A nanobody against a DUF3568 family protein from Methylobacillus sp. MM3

Our starting design is this nanobody: QVQLQESGGGLVQPGGSLRLSCAASGFTSSNYVMGWFRQAPGKEREFVAASDPSLGTTNYADSVKGRFTISTDNAKNTVYLQMNSLNSGDTAVYYCAAREYYLRGGLTTPLPVYWGQGTQVTVSS

Its target is a DUF3568 family protein from Methylobacillus sp. MM3, possibly just one domain of it: MPLGVTALGVGGSTAVSHTLNGITYRTFTASSGKVKHAALAALNRMEIKIVSTTKQDKTEILNATASGRTIQVQLEPLTSNTTRMRVTATNGGLIYDSATATEIILQTERMMEGSA

Co-folded model of the target and the binder:
């Protein structure tokens, strides 16, 4: 079994998103507040409605819905300038939709680039 | 370990109604999502409706909005699908689906989806 697949692919600081067990992640070199504002803009552009927001320890959790999708976005500050974004999207809470989760991360990245 | 038993399928005329039921047993958690999928011959299984108590929401496929209503009886671990204004496009095997989840600081831990054996709904004149 190659040891590097899971360890190298999980949540690194690269620009590349990664999907493991239906969770898509990306680490941004930015504060959690900045990533949150970009994520909210991305969700709004995609017509995804926020249902609730909670915070556990330092991780902020956005719960949202769109067109039969249940979406959760987690924003975990790793340092003051590094934030891990984790996204899940499912059909009604049941079946994972990794394409939607990936698109949310890509749109967040685009919003981050636009605000430099 | 989770077992799902659908009932209520049958033959109905266009414009008619049916109510499907799915009784669940074997849950190890009080936190679960239940819902319905359907599969017509030669097509992929598609989402119909689900009730997600973690968000307090219900979700419907666009093709059934306004015609189908999902509801639950938590005392019986049972989910229902009221199907009104049925048309030929609703003909399919309807499958109950369920997934347990754990909440840890607001985070959802993914667990496997369980499926029932399905109940046939046929809409024909």
């Amino acid at each position: 079994m190659p040891l590097g697949v899971t360890a190298l692919g999980v949540g690194g600081s690269t620009a590349v998103s990664h999907t493991l067990n239906g969770i898509t992640y990306r680490t941004f070199t930015a504060s959690s507040g900045k990533v949150k504002h970009a994520a909210l803009a991305a969700l709004n552009r995609m017509e995804i409605k926020i249902v609730s927001t909670t915070k556990q320890d330092k991780t902020e959790i956005l719960n949202a819905t769109a067109s039969g999708r249940t979406i959760q976005v987690q924003l975990e500050p790793l340092t003051s300038n590094t934030t891990r974004m984790r996204v899940t999207a499912t059909n009604g809470g049941l079946i994972y939709d990794s394409a939607t989760a990936t698109e949310i991360i890509l749109q967040t990245e685009r919003m981050m680039e636009g605000s430099a | 370990q989770v077992q799902l038993q659908e009932s209520g399928g049958g033959l109905v005329q266009p414009g008619g109604s049916l109510r499907l039921s799915c009784a669940a047993s074997g849950f190890t958690s009080s936190n679960y999502v239940m819902g319905w999928f359907r599969q017509a011959p030669g097509k992929e299984r598609e989402f119909v409706a689900a009730s997600d108590p973690s968000l307090g929401t219900t979700n419907y496929a666009d093709s059934v909005k306004g015609r189908f209503t999902i509801s639950t009886d938590n005392a019986k671990n049972t989910v229902y699908l009221q199907m009104n204004s049925l048309n030929s496009g609703d003909t399919a095997v309807y499958y109950c689906a369920a997934r347990e989840y754990y909440l840890r600081g607001g985070l959802t831990t993914p667990l496997p989806v369980y499926w029932g054996q399905g109940t046939q709904v046929t809409v024909s004149s």

Numbering runs sequentially along each chain, without an antibody scheme. The structures and outcomes you will see are all computed, not measured.

The nanobody sits against a target loop, Gly92 and Gly93, and the strand that follows, Leu94, Ile95 and Tyr96. Its framework residues Phe37, Phe47 and Trp115 cover much of this stretch, helped by all three CDRs. CDR2 also reaches the target's Asn63, Gly68 and Thr70, and CDR3 its Gln72 and Gln74.

Each mutant is built on, and compared with, the best design so far, which I call the working design. Replacements are always in the nanobody, and the partners I name for them are always in the target.

1. We begin with A50M+G106Y+L107F+V113I. Ala50, in CDR2, rests against Gly92. In CDR3, the Gly106 backbone hydrogen-bonds to Gln72, Leu107 meets Gln74, and Val113 meets Ile95. With these replacements, the modelled complex seems more loosely bound, and its pose is uncertain. Every side chain has grown, so crowding is plausible, but we cannot say where.

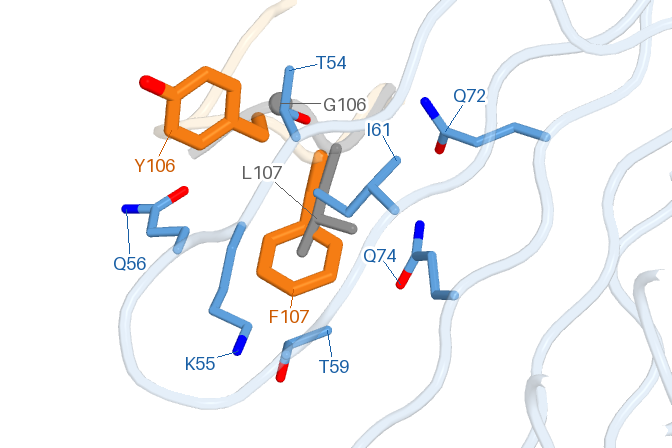
L107F and G106Y near the target's Gln56, Ile61, Gln72 and Gln74, with old side chains gray, new ones orange and target residues blue. The close-ups each come from a single predicted structure, whose polar contacts are dashed; the description keeps to bonds found in a majority of the models.

2. V33L changes a CDR1 valine lying against Gly93 and Leu94. The predicted interaction loses strength against the working design, and no reliable pose emerges. Leucine is also hydrophobic, but longer and branched farther from the backbone, so this site may be particular about shape.

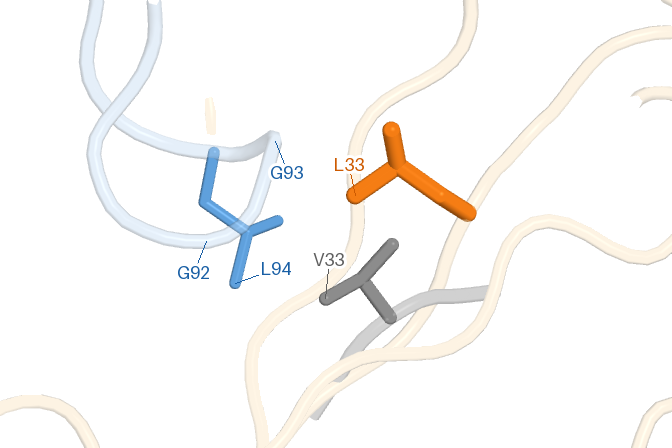
V33L beside the target's Gly92, Gly93 and Leu94.

3. V33I+A50S changes that same valine, along with the alanine against Gly92. Predicted binding comes out about equal to the working design, which we keep. Ile33 retains valine's partners, while Ser50 stays against Gly92 and hydrogen-bonds to its backbone. Either both replacements matter little, or their effects cancel.

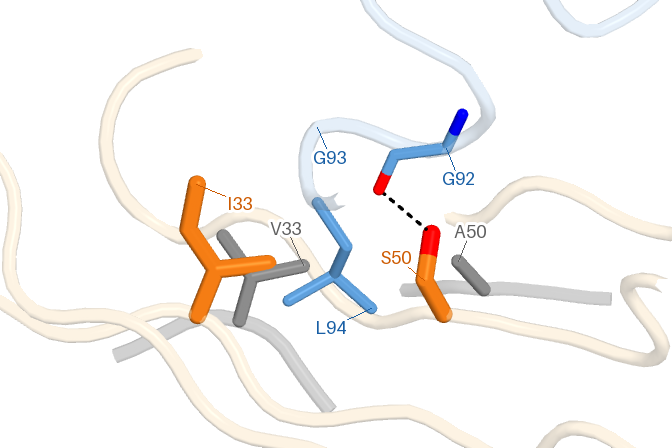
V33I and A50S with the target's Gly92, Gly93 and Leu94.

4. L107I+P110L takes us to CDR3, where Leu107 contacts Gln74 and Pro110 lies against Tyr96. In this mutant, predicted recognition of the target is better, and it becomes the working design. Ile107 reaches Ile61 as well as Gln74, and Leu110 stays on Tyr96, although the nanobody's Arg99 loses its hydrogen bond to the Gly93 backbone. Improved hydrophobic packing may explain the gain, with the credit shared in unknown proportion.

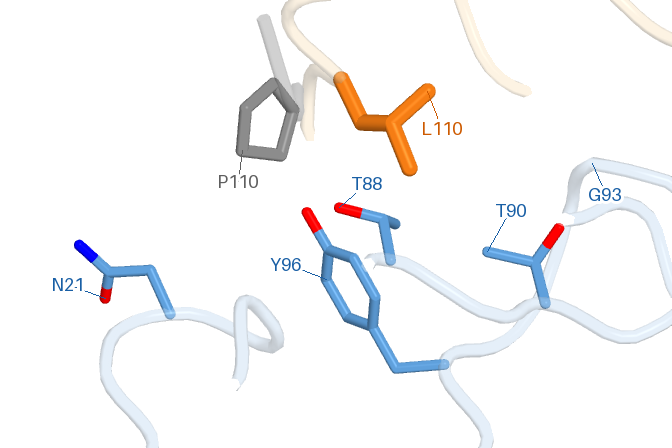
P110L among the target's Thr88, Thr90, Gly93 and Tyr96.

5. L103Y+T108F introduces aromatic rings into CDR3. Leu103 has no consistent partner, while the Thr108 backbone hydrogen-bonds to Gln72. The modelled complex seems much more loosely bound and cannot be placed with confidence. A backbone bond depends on the loop's shape, which either ring might disturb.

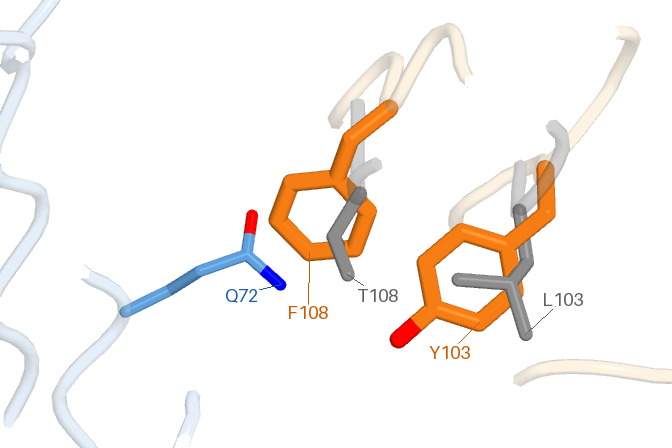
T108F and L103Y, laid onto the earlier design's pose, with the target's Gln72.

6. In G105T+L110Y, the old Gly105 just brushes Gln56 and Ile61, and Leu110 leans on Tyr96. The predicted interaction loses strength, with no dependable pose to inspect. Threonine could restrict a turn that needs glycine's flexibility, or tyrosine could be too bulky beside Tyr96.

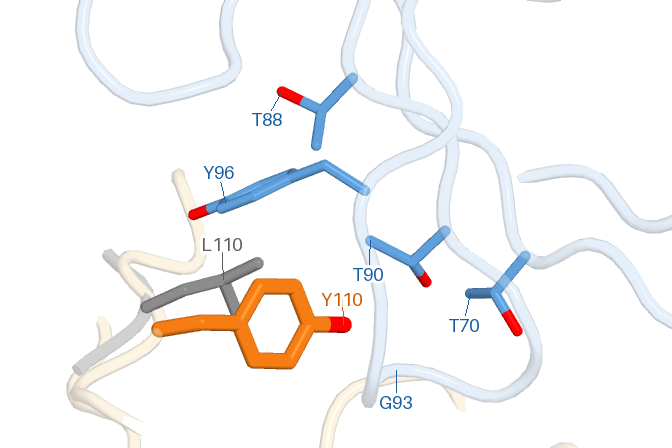
L110Y near the target's Thr88, Thr90, Gly93 and Tyr96.

7. V33S+L110V shrinks the side chains facing Gly93 and Leu94, and Tyr96, respectively. Predicted binding comes out weaker than for the working design, and the arrangement is again uncertain. Both replacements remove nonpolar surface, which could leave those target residues less well covered.

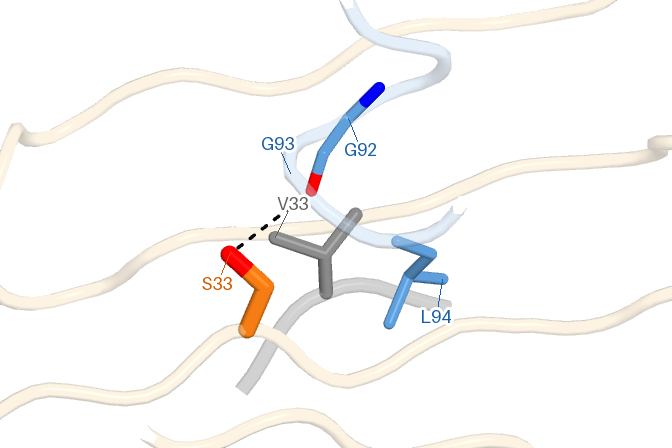
V33S facing the target's Gly92, Gly93 and Leu94.

8. Now V33I comes alone, at the valine touching Gly93 and Leu94. Predicted recognition is better, and we carry Ile33 forward. It keeps the same partners, even as the nanobody loses the contact from Ala97 to Leu94 and the backbone bond from Thr108 to Gln72. Isoleucine probably fills more space while preserving valine's branch near the backbone, which leucine lacks. The tie in mutant 3 could reflect Ser50 or the different CDR3.

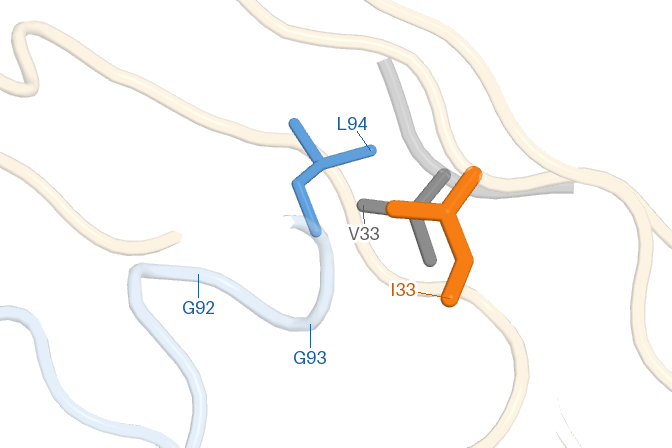
V33I against the target's Gly92, Gly93 and Leu94.

9. Next is I33L+A50S+D52Y+A98S. Ile33 contacts Gly93 and Leu94, and Ala50 contacts Gly92. Asp52, in CDR2, skims Thr70, Gly92 and Gly93, while Ala98, in CDR3, grazes Leu94. The modelled complex seems far more loosely bound, without a trustworthy pose. Leu33 is a suspect, given mutant 2, but a tyrosine beside the glycine loop could also crowd it.

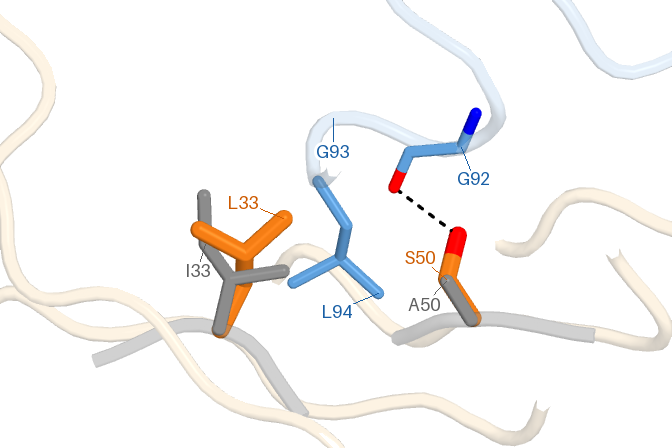
I33L and A50S near the target's Gly92, Gly93 and Leu94.

10. I107V+L110A trims the CDR3 side chains that meet Ile61 and Gln74, and Tyr96, respectively. The predicted interaction loses strength against the working design. Val107 only brushes Gln72 and Gln74, and Ala110 hardly reaches Tyr96. The nanobody's Thr109 gains a backbone hydrogen bond to Tyr96, but this apparently cannot repay the lost packing.

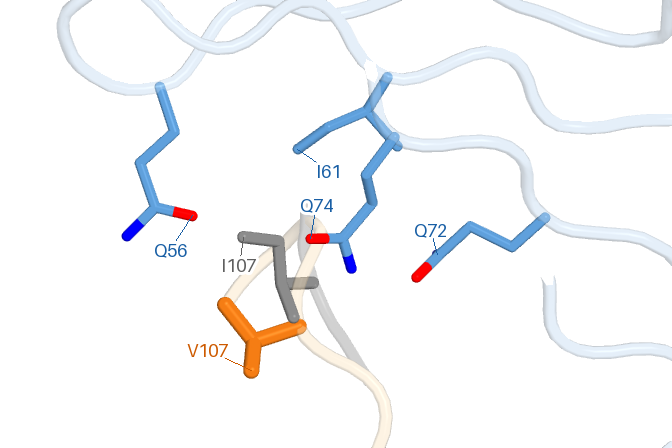
I107V with the target's Gln56, Ile61, Gln72 and Gln74.

11. I33A+G35L+D52N+A98L redistributes bulk around Leu94. Ile33 sits against it and Gly93, Gly35 and Ala98 touch it lightly, and Asp52 skims Thr70 and the glycine loop. Predicted binding comes out much weaker, and the pose is unresolved. Alanine may leave a gap, while the leucines may claim space that the target's Leu94 needs.

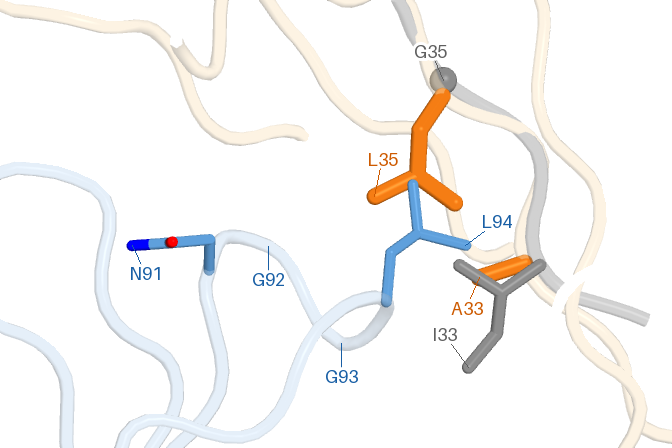
I33A and G35L, laid onto the earlier design's pose, by the target's Asn91, Gly92, Gly93 and Leu94.

12. D52S+T57V alters light contacts in CDR2, those of Asp52 with Thr70, Gly92 and Gly93, and of Thr57 with Val51. Predicted recognition is poorer. Neither new residue finds a lasting partner, and the nanobody's Leu55 loses Thr70. Perhaps the old polar residues help position this loop.

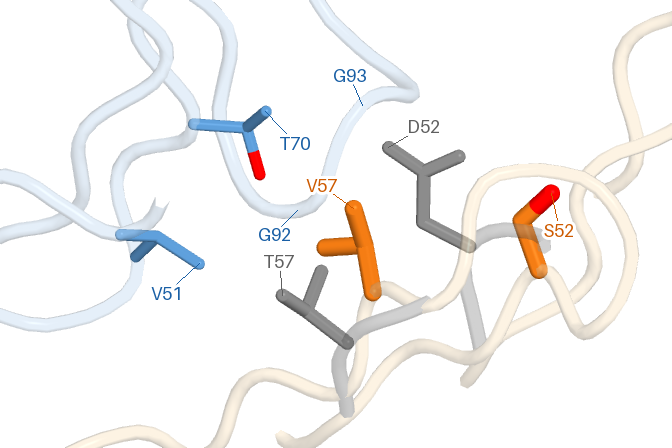
D52S and T57V with the target's Val51, Thr70, Gly92 and Gly93.

13. N59I+T108I swaps polar residues for isoleucine. Asn59, in CDR2, lies against Gly68 and Gly92 and hydrogen-bonds to Thr70, while Thr108 now only grazes Gln72. The modelled complex seems more tightly bound, giving us a new working design. Ile59 keeps both glycine contacts without the hydrogen bond, Ile108 still grazes Gln72, and the nanobody's Ala97 regains Leu94. Glycines leave backbone exposed, and covering it with a nonpolar side chain may be worth more than the bond, though Ile108 could also contribute.

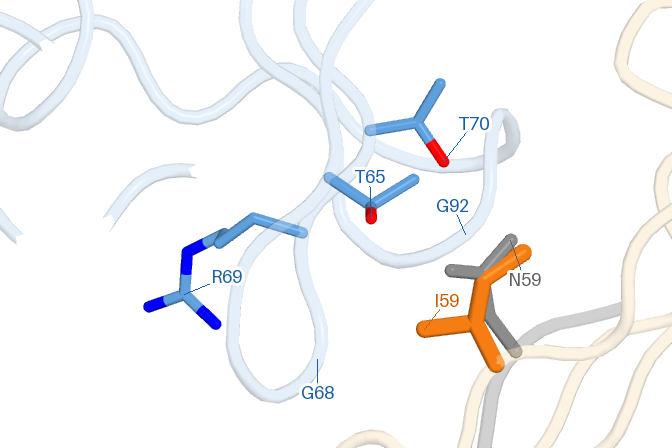
N59I among the target's Thr65, Gly68, Arg69, Thr70 and Gly92.

14. T57I+Y101F+R104Y+L111G works at the margins. Arg104 brushes Gln56, while Thr57 in CDR2, and Tyr101 and Leu111 in CDR3, have no regular partner here. The predicted interaction gains strength, so all four replacements go forward. Ile57 lightly touches Thr65, Tyr104 brushes Gln56, and Phe101 and Gly111 make no lasting contact, while the nanobody's Leu55 loses Thr70. These contacts do not explain the gain.

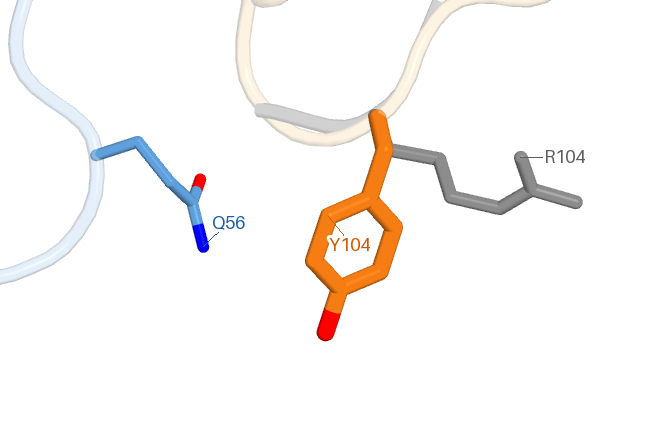
R104Y beside the target's Gln56.

15. In S30D+D52T+I59N+T109I, Ser30 of CDR1 and Thr109 of CDR3 start without steady partners. Asp52 skims Thr70 and the glycine loop, and Ile59 now covers Thr65, Gly68 and Gly92. Predicted binding comes out far weaker. Asn59 recovers the Thr70 hydrogen bond but gives up Thr65, the other new residues make no stable contact, and the nanobody's Leu55 loses Asn63. CDR2 seems to lose its seating, consistent with mutants 12 and 13, though no single cause is isolated.

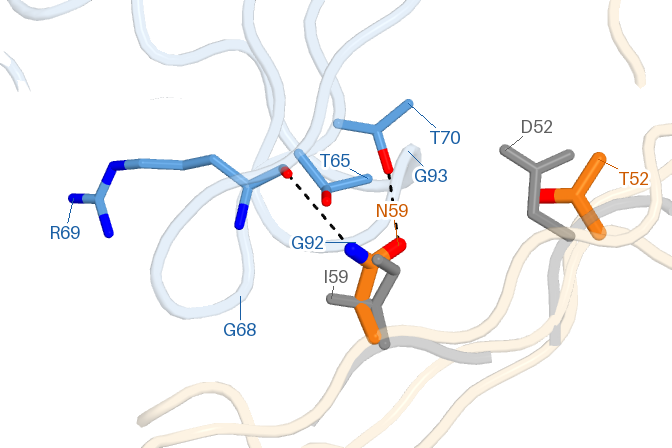
I59N and D52T near the target's Thr65, Gly68, Thr70, Gly92 and Gly93.

16. L55F+I57L+I59N+G106L touches CDR2 and CDR3. Leu55 meets Asn63, Ile57 grazes Thr65, Ile59 covers Thr65, Gly68 and Gly92, and the Gly106 backbone bonds to Gln72. Predicted recognition is much poorer, with no convincing pose. Losing Ile59 may hurt, and, as in mutant 1, there may be no room for a large side chain at position 106.

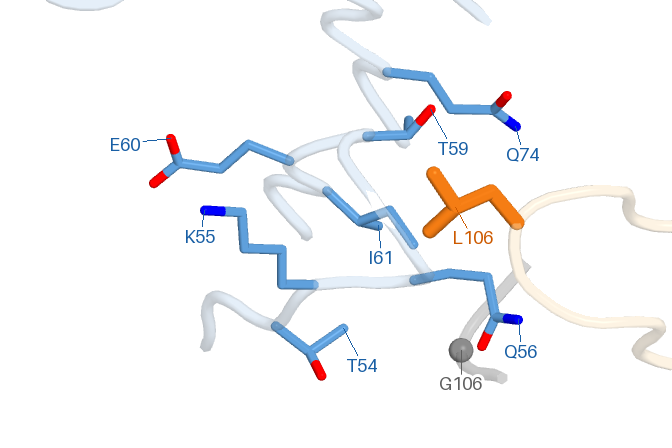
G106L, laid onto the earlier design's pose, near the target's Thr54, Gln56, Ile61 and Gln74.

17. Then comes I33F+R99P+Y104L+G105R. Ile33 contacts Gly93 and Leu94, and Arg99, in CDR3, lies along Leu94 and hydrogen-bonds to its backbone. Tyr104 brushes Gln56, and Gly105 skims Lys55, Gln56 and Ile61. The modelled complex seems far more loosely bound, and its geometry is uncertain. Proline cannot donate arginine's hydrogen bond, and either Phe33 or Arg105 could crowd the interface.

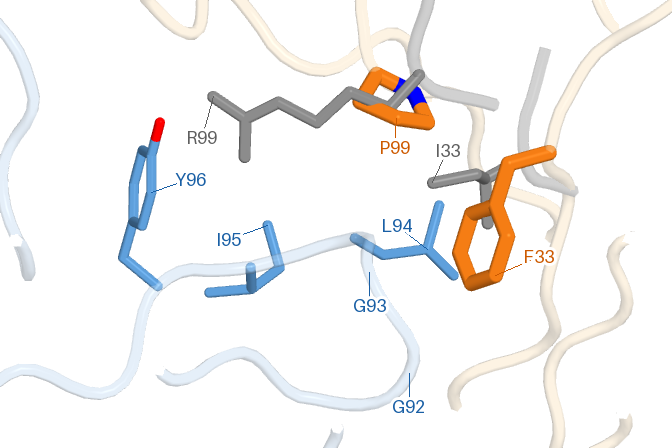
I33F and R99P, laid onto the earlier design's pose, by the target's Gly92 through Tyr96.

The best design overall is therefore mutant 14, carrying V33I+T57I+N59I+Y101F+R104Y+L107I+T108I+P110L+L111G. Its interface is confidently modelled, and it is predicted to bind far better than the starting design.

Here is its sequence: QVQLQESGGGLVQPGGSLRLSCAASGFTSSNYIMGWFRQAPGKEREFVAASDPSLGITIYADSVKGRFTISTDNAKNTVYLQMNSLNSGDTAVYYCAAREFYLYGGIITLGPVYWGQGTQVTVSS

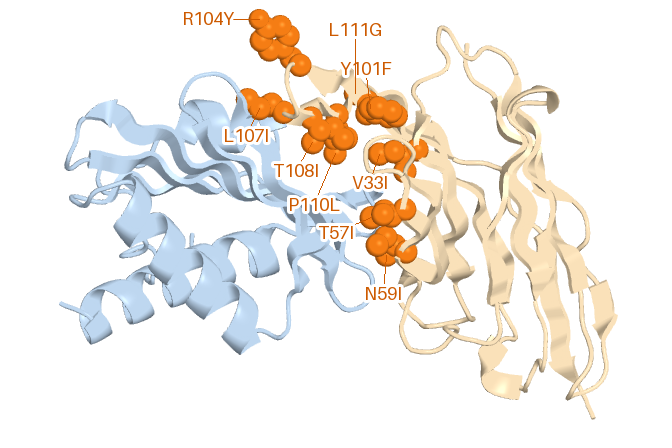
The whole final complex, with the target pale blue, the nanobody pale orange and side chains that differ from the start as orange spheres.

So what does this target want? The predictions favor close nonpolar cover for its stretch from Asn91 to Tyr96. The nanobody's Phe37, Phe47 and Trp115, never varied here, supply much of that, with Ala50, Ala97 and Val113. Position 33 prefers isoleucine against the target's Gly93 and Leu94, the only gain traced to a single replacement.

With less certainty, the predictions favor medium-sized aliphatic side chains around this core: Ile59 over the target's Thr65, Gly68 and Gly92, Ile107 against its Gln56, Ile61 and Gln74, and Leu110 on its Tyr96. Polar anchors complete the final model. The nanobody's Arg99 bonds to the backbone of the target's Leu94, its Gly106 and Ile108 backbones to Gln72, its Tyr60 backbone to Gly68, and its Asp62 to Ser67.

The predictions argue against leucine at nanobody position 33. From combined replacements, they also suggest avoiding smaller side chains at 33, 107 and 110, added bulk at Gly35, Gly105 and Gly106, and the loss of Asp52 or Arg99. Above all, they favor a snug fit over an extra hydrogen bond, since no mutant whose replacements visibly added one came out ahead.